The starting design is a 72-residue helical minibinder that lays its first and third helices against a mostly helical patch of its target, an anti-sigma factor antagonist from Paracoccus.

Target sequence: MELAATDDGETTLITLQETRIDAANATYFKDRMREVIADHGKPVLLDLCRVDFMDSSGLGALIAVLKGMPPGLTLTLCNATSNVQRVFKLTRMDSVFRILPSHKQDETG

Starting binder: PSAIEFIEQIIYKVAEDLLEESSEDDKKRIIKGVKEKIKRFEELEKNGDEKEALDEYQELFEDLVKLFLKNN

This is the structural model for those sequences.
Amino acid sequence: MELAATDDGETTLITLQETRIDAANATYFKDRMREVIADHGKPVLLDLCRVDFMDSSGLGALIAVLKGMPPGLTLTLCNATSNVQRVFKLTRMDSVFRILPSHKQDETG
Amino acid sequence: PSAIEFIEQIIYKVAEDLLEESSEDDKKRIIKGVKEKIKRFEELEKNGDEKEALDEYQELFEDLVKLFLKNN
């Protein structure tokens, strides 16, 4: 699991380099996110543009990342692909996560 | 998996995480509430009320996630 993390002074932009978040990598995704977030100590923008599959394990791990955010730091999601957007709508996680409107289509099927 | 099957799976994943971090009293309350609601949802599916069942599964999951996050 590789995460690309870049600070812009106000936020940490984290880009997932994987195309799937599923049972095979969900725990590692959760653990890596927590490490990077702790190391940077800033509000996070998570870029999901490369992720085209997320199962129940993957969503559960993402929720655990949100749960583990340090006090006062926010987690915001952006660039979810159509498949990931369907997961968020199905589970009503768009009422729980802060998700930015997509300004760039990144669909894989 | 169907929409209902997907949500049921994620309900169990979130409940499992809550149970790992929760007090014993909270674990009992969470397990009881989830089991009672799932039993009702299964009856809705059995009776052919799949849209209503889906709405109920969605609501349970949203409530569980909010409870999980509130204990942060």
């Amino acid at each position: 699991m590789e995460l690309a993390a870049t600070d812009d002074g106000e936020t940490t932009l984290i880009t997932l380099q994987e195309t799937r978040i599923d049972a095979a990598n969900a725990t590692y995704f959760k653990d890596r996110m927590r490490e990077v977030i702790a190391d940077h100590g800033k509000p996070v923008l998570l870029d999901l543009c490369r992720v085209d599959f997320m199962d129940s394990s993957g969503l559960g791990a993402l929720i655990a990342v949100l749960k583990g955010m340090p006090p006062g730091l926010t987690l915001t999601l952006c660039n979810a692909t159509s498949n990931v957007q369907r997961v968020f709508k199905l589970t009503r996680m768009d009422s729980v996560f802060r998700i930015l409107p997509s300004h760039k289509q990144d669909e894989t099927g | 998996p169907s929409a209902i099957e997907f949500i049921e799976q994620i309900i169990y994943k979130v409940a499992e995480d809550l149970l790992e971090e929760s007090s014993e009293d909270d674990k009992k309350r969470i397990i009881k509430g989830v089991k009672e609601k799932i039993k009702r949802f299964e009856e809705l599916e059995k009776n052919g009320d799949e849209k209503e069942a889906l709405d109920e599964y969605q609501e349970l999951f949203e409530d569980l996630v909010k409870l999980f996050l509130k204990n942060n």

On binder helix 1, A3, F6 and I7 gather around target L90, with F6 reaching across to target S56 and I10 resting on S56 and L59. On helix 3, F61, V65, F68 and L69 cover a largely hydrophobic stretch around target I63, L66 and M93. Binder D55, Q58 and E62 add polar contacts around target R92 and S95. All structures and binding effects here come from computation, and none has been measured.

## Variant 1: positions 6 and 65

With F to L at position 6 and V to A at position 65, the complex is predicted to form far less readily. In the parent sequence, F6 touches target D55, S56, V87, L90 and T91, while V65 sits on target I63, M93 and V96. The variant has no reliable docked structure. Both side chains shrink, so lost packing is plausible, but their effects can't be separated.

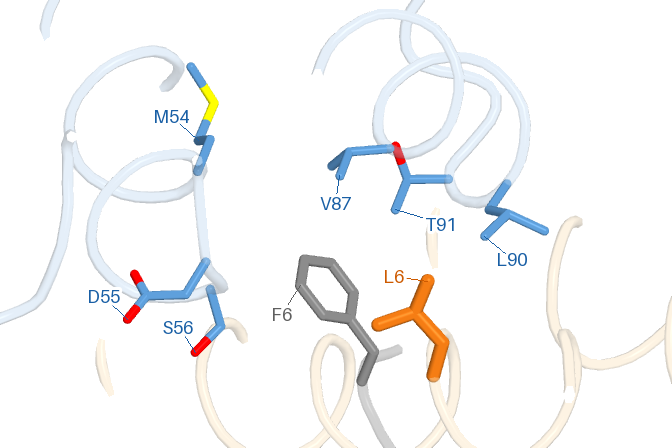
F to L at position 6, with the old side chain gray, the new one orange and target residues, including S56, V87 and L90, blue. Each close-up shows one of several predicted models, with close polar atoms joined by dashes; some don't hold up in repeat predictions, and the text doesn't count them.

## Variant 2: positions 49 and 59

D to K at position 49 and E to D at position 59 likely make a tighter binder. Position 49 lies in a loop and makes no lasting target contact either way. On helix 3, E59 only grazes target R92, whereas the shorter D59 forms a salt bridge with it, which may explain the gain. Binder K13 also picks up a hydrogen bond to target S57, while F61 leaves target L59. Both mutations enter the parent sequence.

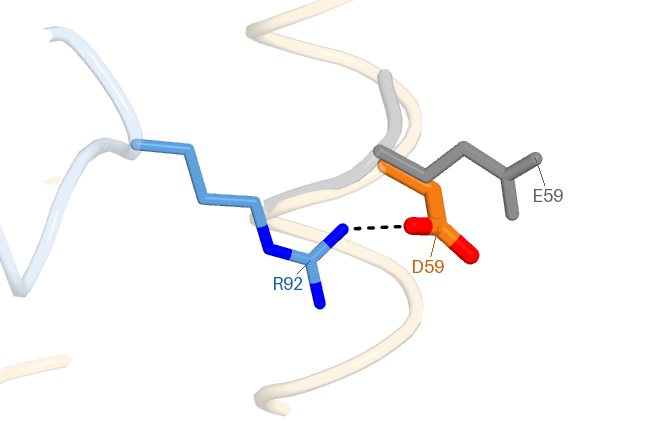
E to D at position 59, beside target R92.

## Variant 3: positions 6 and 21

Applied to the parent sequence, F to A at position 6 and E to R at position 21 strongly disfavor predicted binding. Alanine keeps none of the ring's contacts, and binder A3 and I10 lose packing too. Farther along helix 1, E21's salt bridge to target K67 gives way to an arginine near target K30, where like charges may repel. Neither mutation is kept.

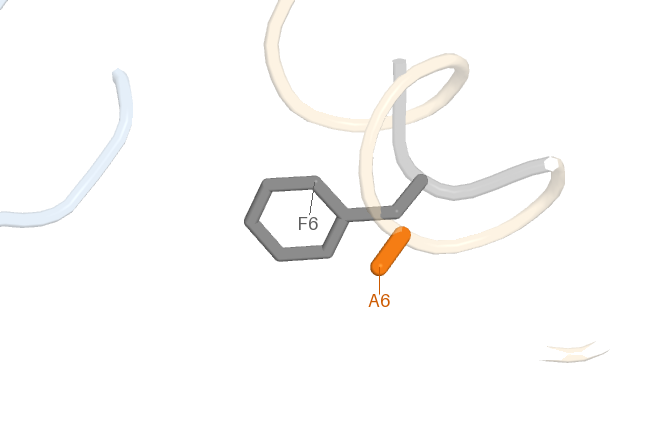
F to A at position 6, with the old binder superimposed on the new pose.

## Variant 4: positions 21, 61 and 65

After E to D at position 21, F to L at position 61 and V to F at position 65, the modelled complex forms much less readily. D21 retains the charge but loses target K67, perhaps for lack of reach. L61 holds target T91 but gives up I63 and M93, while F65 gains no new partners for its bulk. The parent sequence stands.

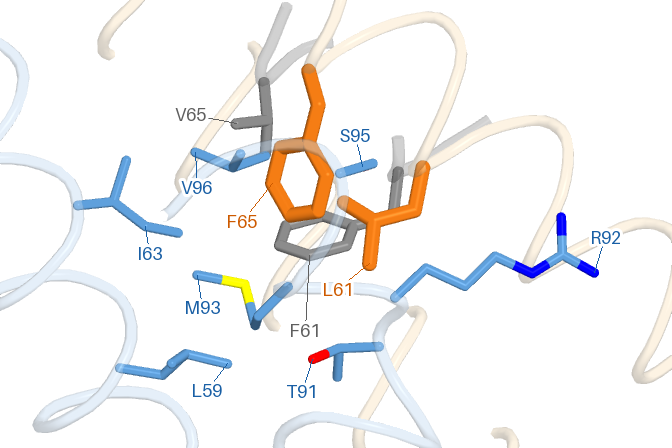
V to F at position 65 and F to L at position 61, among target I63, T91, M93 and V96.

## Variant 5: positions 14 and 54

V to W at position 14 and L to V at position 54 are expected to give a far looser binder. V14 just brushes target I63, whereas W14 packs against both G60 and I63. However, binder F6 and Q9 lose target S56, and I10 loses target L59, suggesting that the large ring unsettles helix 1. V54 also drops a faint contact with target L90. The pair is discarded.

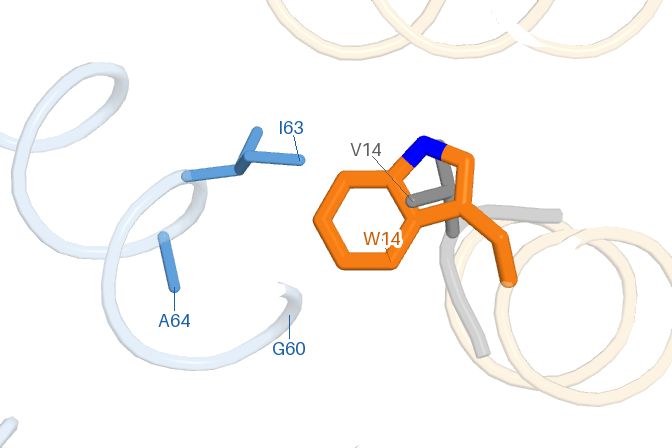
V to W at position 14, facing target G60, I63 and A64.

## Variant 6: positions 21 and 65

E to P at position 21 and V to T at position 65 heavily disfavor computed binding. Proline removes the salt bridge to target K67 and generally fits poorly in a helix. Threonine is valine-sized but polar, and it keeps target I63 while losing M93 and V96. The hydrogen bonds from binder Q9 and K13 disappear as well. Neither mutation goes forward.

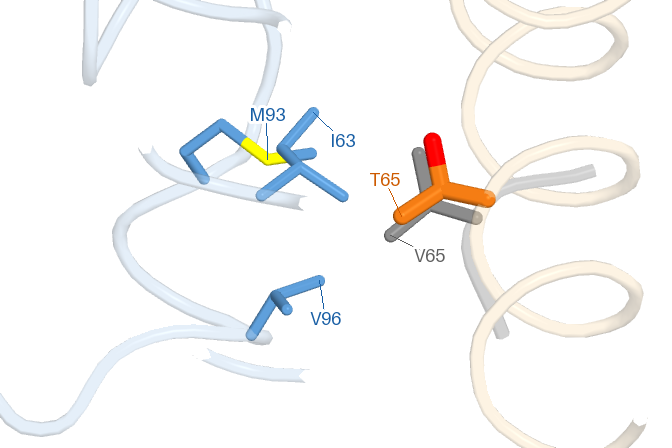
V to T at position 65, with target I63, M93 and V96.

## Variant 7: positions 7, 10 and 65

With I to A at position 7, I to F at position 10 and V to R at position 65, the complex is predicted to form far less readily. The old side chains cover target L90, L59 and I63, respectively, and the variant cannot be placed with confidence. Arginine in a hydrophobic site is one suspect, although it isn't tested alone. All three are dropped.

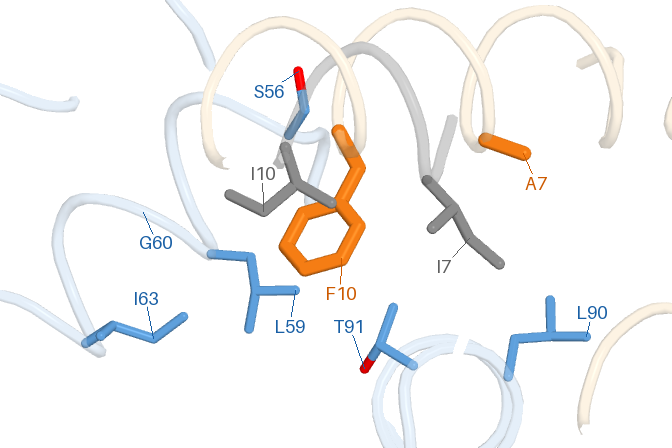
I to F at position 10 and I to A at position 7, near target S56, L59 and L90.

## Variant 8: positions 13 and 61

K to Q at position 13 and F to S at position 61 make a much looser binder in the prediction. Q13 loses the hydrogen bond to target S57 and only skims the surface. S61 hydrogen bonds to the backbone of target T91, apparently a poor trade for a ring covering I63 and M93. The binder shifts, with A3 and F6 leaving target L90, and the parent sequence stays.

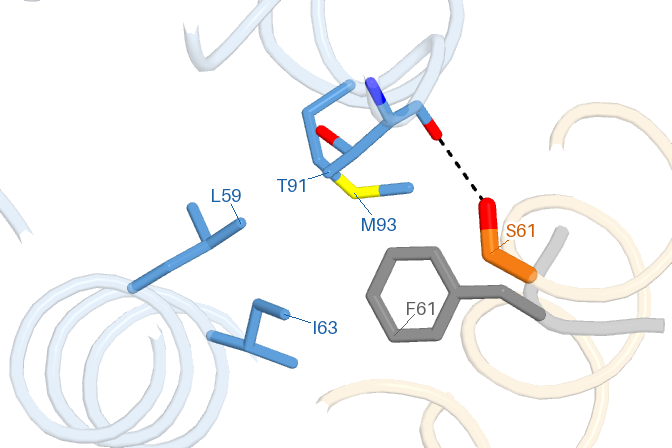
F to S at position 61, with target L59, I63, T91 and M93.

## Variant 9: positions 7, 10 and 59

Together, I to D at position 7, I to S at position 10 and D to E at position 59 strongly disfavor modelled binding, leaving no dependable pose. Position 59, which pairs with target R92, merely returns to its starting residue. The likelier problem is replacing two isoleucines with polar groups against target L90 and L59. None is retained.

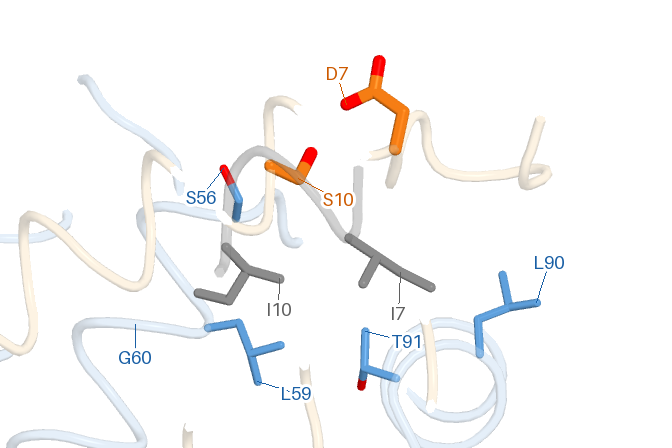
I to S at position 10 and I to D at position 7, near target S56, L59 and L90.

## Variant 10: positions 6, 55 and 68

After F to N at position 6, D to W at position 55 and F to Y at position 68, the complex is expected to form much less readily. N6 has no stable target contact, and W55 exchanges a salt bridge to target R92 for a glancing touch. Y68 still lies on target I63 and K67 but lacks the backbone hydrogen bond. The parent sequence is unchanged.

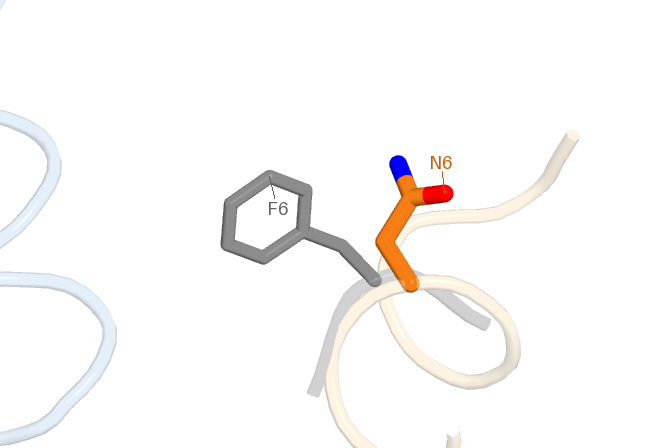
F to N at position 6, with the old binder overlaid on the new pose.

## Variant 11: positions 10, 61 and 69

I to M at position 10, F to I at position 61 and L to F at position 69 are predicted to make a far looser binder. M10 adds target M93 and F69 adds target V96, but I61 keeps only a faint contact with target T91, and binder D59 loses its salt bridge. New contacts nearby apparently cannot replace the ring at 61. These are set aside.

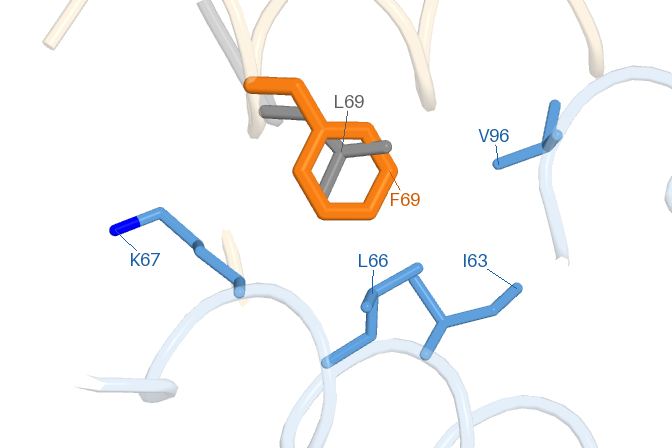
L to F at position 69, beside target I63, L66, K67 and V96.

## Variant 12: positions 6 and 72

In the parent sequence, F to H at position 6 and N to P at position 72 sharply disfavor predicted binding. Of F6's target partners, histidine retains only L90, suggesting that a smaller, polar ring is a poor substitute. At the binder's C terminus, P72 loses a hydrogen bond to target K67. Both are left behind.

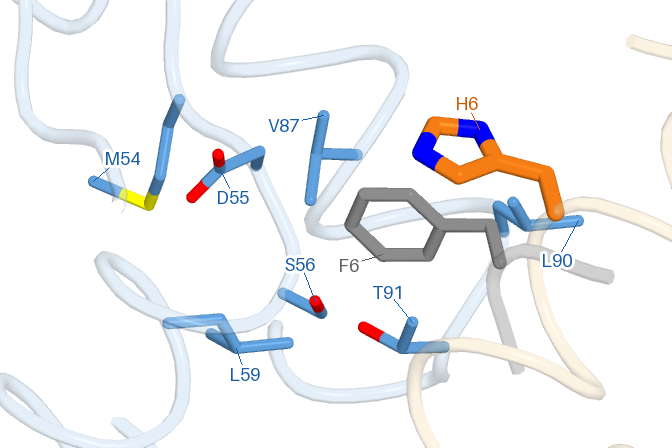
F to H at position 6, with target residues including S56, V87, L90 and T91.

## Variant 13: positions 7 and 62

With I to V at position 7 and E to L at position 62, the modelled complex forms more readily. V7 stays on target L90. L62 gives up a salt bridge to target R92 and a hydrogen bond to S95, packing against R92 instead. Arginine's hydrocarbon stem can suit leucine, and binder D55 and D59 already pair with its charge, so a third acid may be dispensable. Both mutations join the parent sequence.

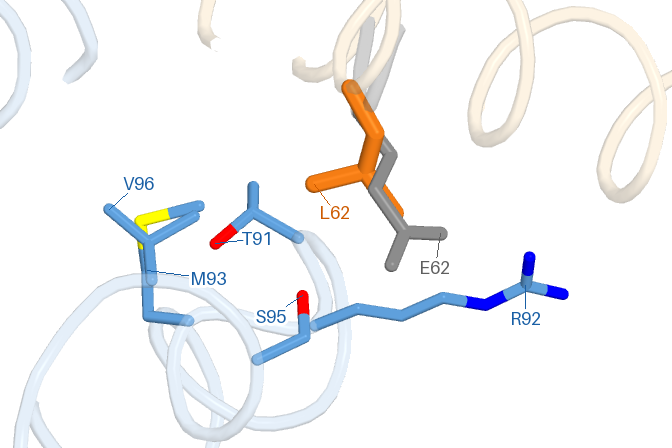
E to L at position 62, near target R92, M93 and S95.

## Variant 14: positions 9 and 14

Q to E at position 9 and V to I at position 14 are expected to make the binder neither appreciably tighter nor looser. E9 preserves the hydrogen bond to target S56, and I14 turns a marginal contact with target I63 into real packing. The contacts don't explain why that brings no gain. The parent sequence keeps Q9 and V14.

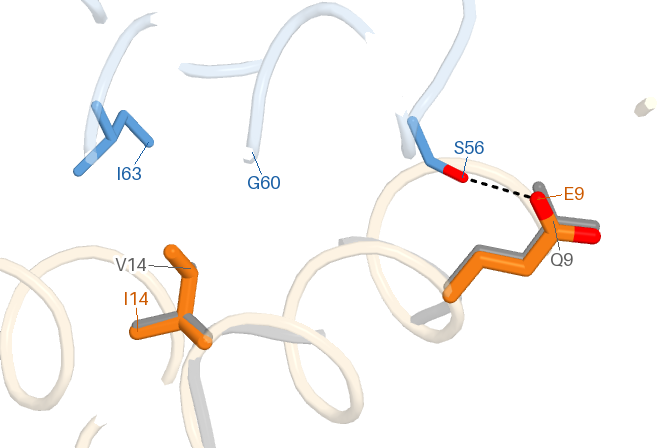
V to I at position 14 and Q to E at position 9, with target S56, G60 and I63.

## Variant 15: positions 61 and 68

F to E at position 61 and F to E at position 68 strongly disfavor computed binding, and no trustworthy pose emerges. Both rings cover target I63 in the parent sequence, with F61 also on target M93. Burying carboxylates there is probably costly, even with target K67 close to position 68. Both phenylalanines stay.

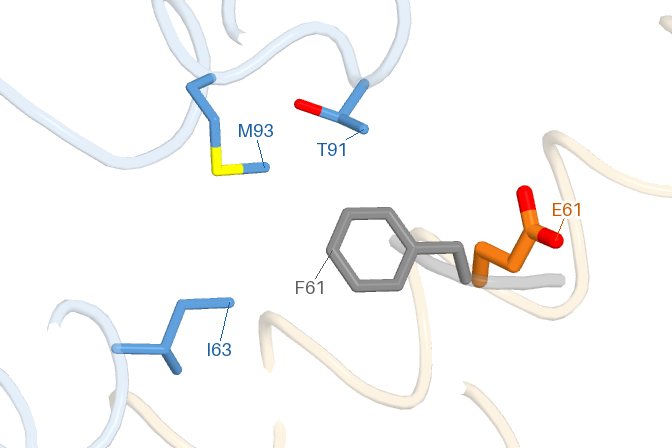
F to E at position 61 near target I63, T91 and M93, with the variant superimposed on the earlier design's pose.

## Variant 16: positions 3 and 7

After A to M at position 3 and V to L at position 7, the complex is predicted to form about as readily. Both positions remain on target L90, and L7 also reaches target T91. This end of helix 1 seems to accept larger hydrophobic residues without rewarding them. Neither is adopted.

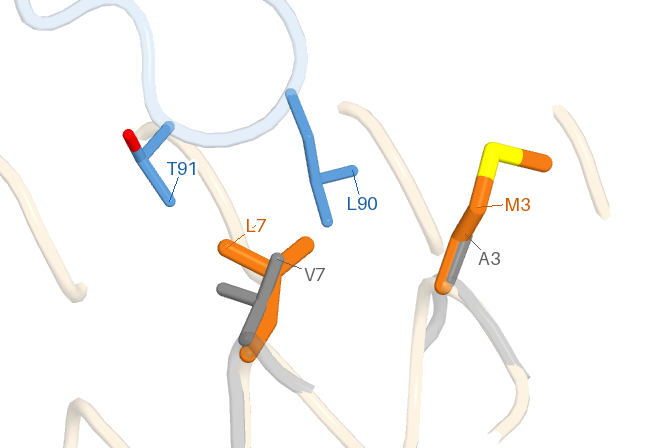
V to L at position 7 and A to M at position 3, beside target L90 and T91.

## Variant 17: positions 3, 13 and 62

A to M at position 3, K to Y at position 13 and L to W at position 62 give a far looser predicted binder, with no well-defined placement. The old residues touch target L90, S57 and R92, respectively. Since M3 is tolerated in variant 16, crowding by one or both new aromatics is the likelier cause. The parent sequence holds.

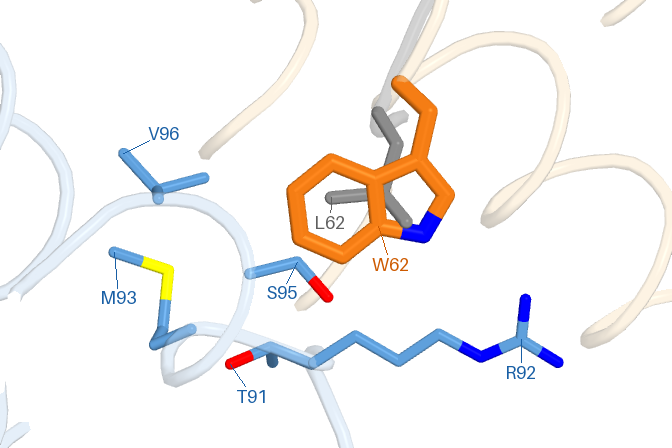
L to W at position 62, near target R92, M93 and S95.

## Variant 18: positions 13, 21 and 66

Applied together, K to V at position 13, E to I at position 21 and K to R at position 66 favor predicted binding. V13 trades the hydrogen bond to target S57 for packing against S56. I21 loses the salt bridge and only grazes target K67, while R66 lightly touches target S95, where lysine had no lasting contact. These contacts don't clearly explain the gain. All three mutations are kept.

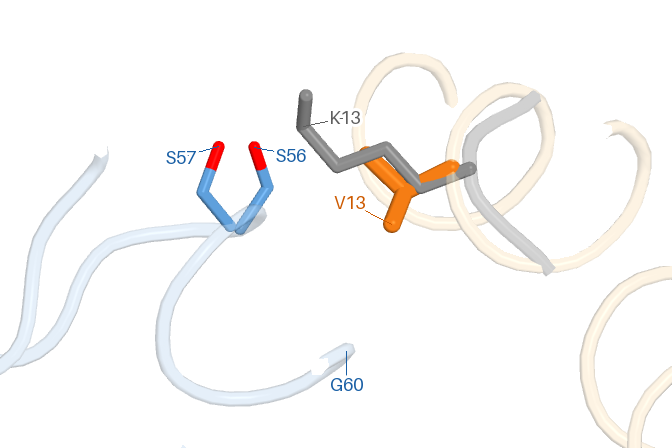
K to V at position 13, with target S56, S57 and G60.

## What the predictions favor

Variant 18, which also carries the mutations of variants 2 and 13, is the best design overall. It has a confidently modelled interface and is predicted to bind far better than the start.

Final binder: PSAIEFVEQIIYVVAEDLLEISSEDDKKRIIKGVKEKIKRFEELEKNGKEKEALDEYQDLFLDLVRLFLKNN

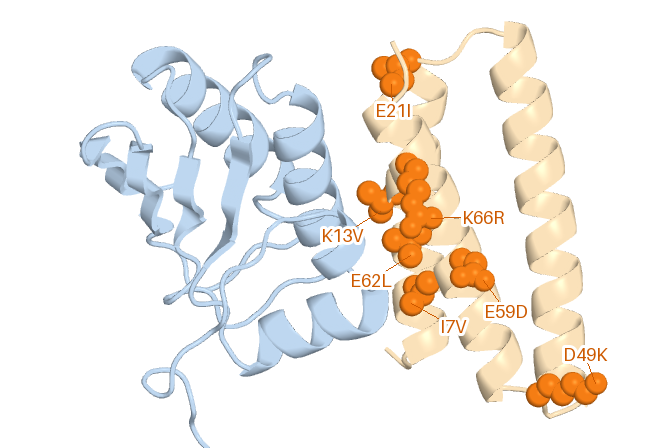
The whole final complex, with the target pale blue, the binder pale orange and side chains that differ from the start as orange spheres.

The predictions favor phenylalanine at binder positions 6 and 61, the first against target V87 and L90 and the second against I63 and M93. Every variant replacing either fares far worse, as does every variant replacing V65, though always alongside other mutations. Binder I10, F68 and L69 complete the hydrophobic face, and position 7 accepts valine, isoleucine or leucine.

Around target R92, the favored arrangement is aspartate at binder positions 55 and 59, hydrogen bonding from Q58 and leucine at 62. The polar contacts of binder K13 and E21 appear replaceable by branched hydrophobic residues. The predictions argue against small, polar or charged residues on the hydrophobic face, and more tentatively against proline within helix 1 or bulky aromatics at binder positions 13, 14 and 62.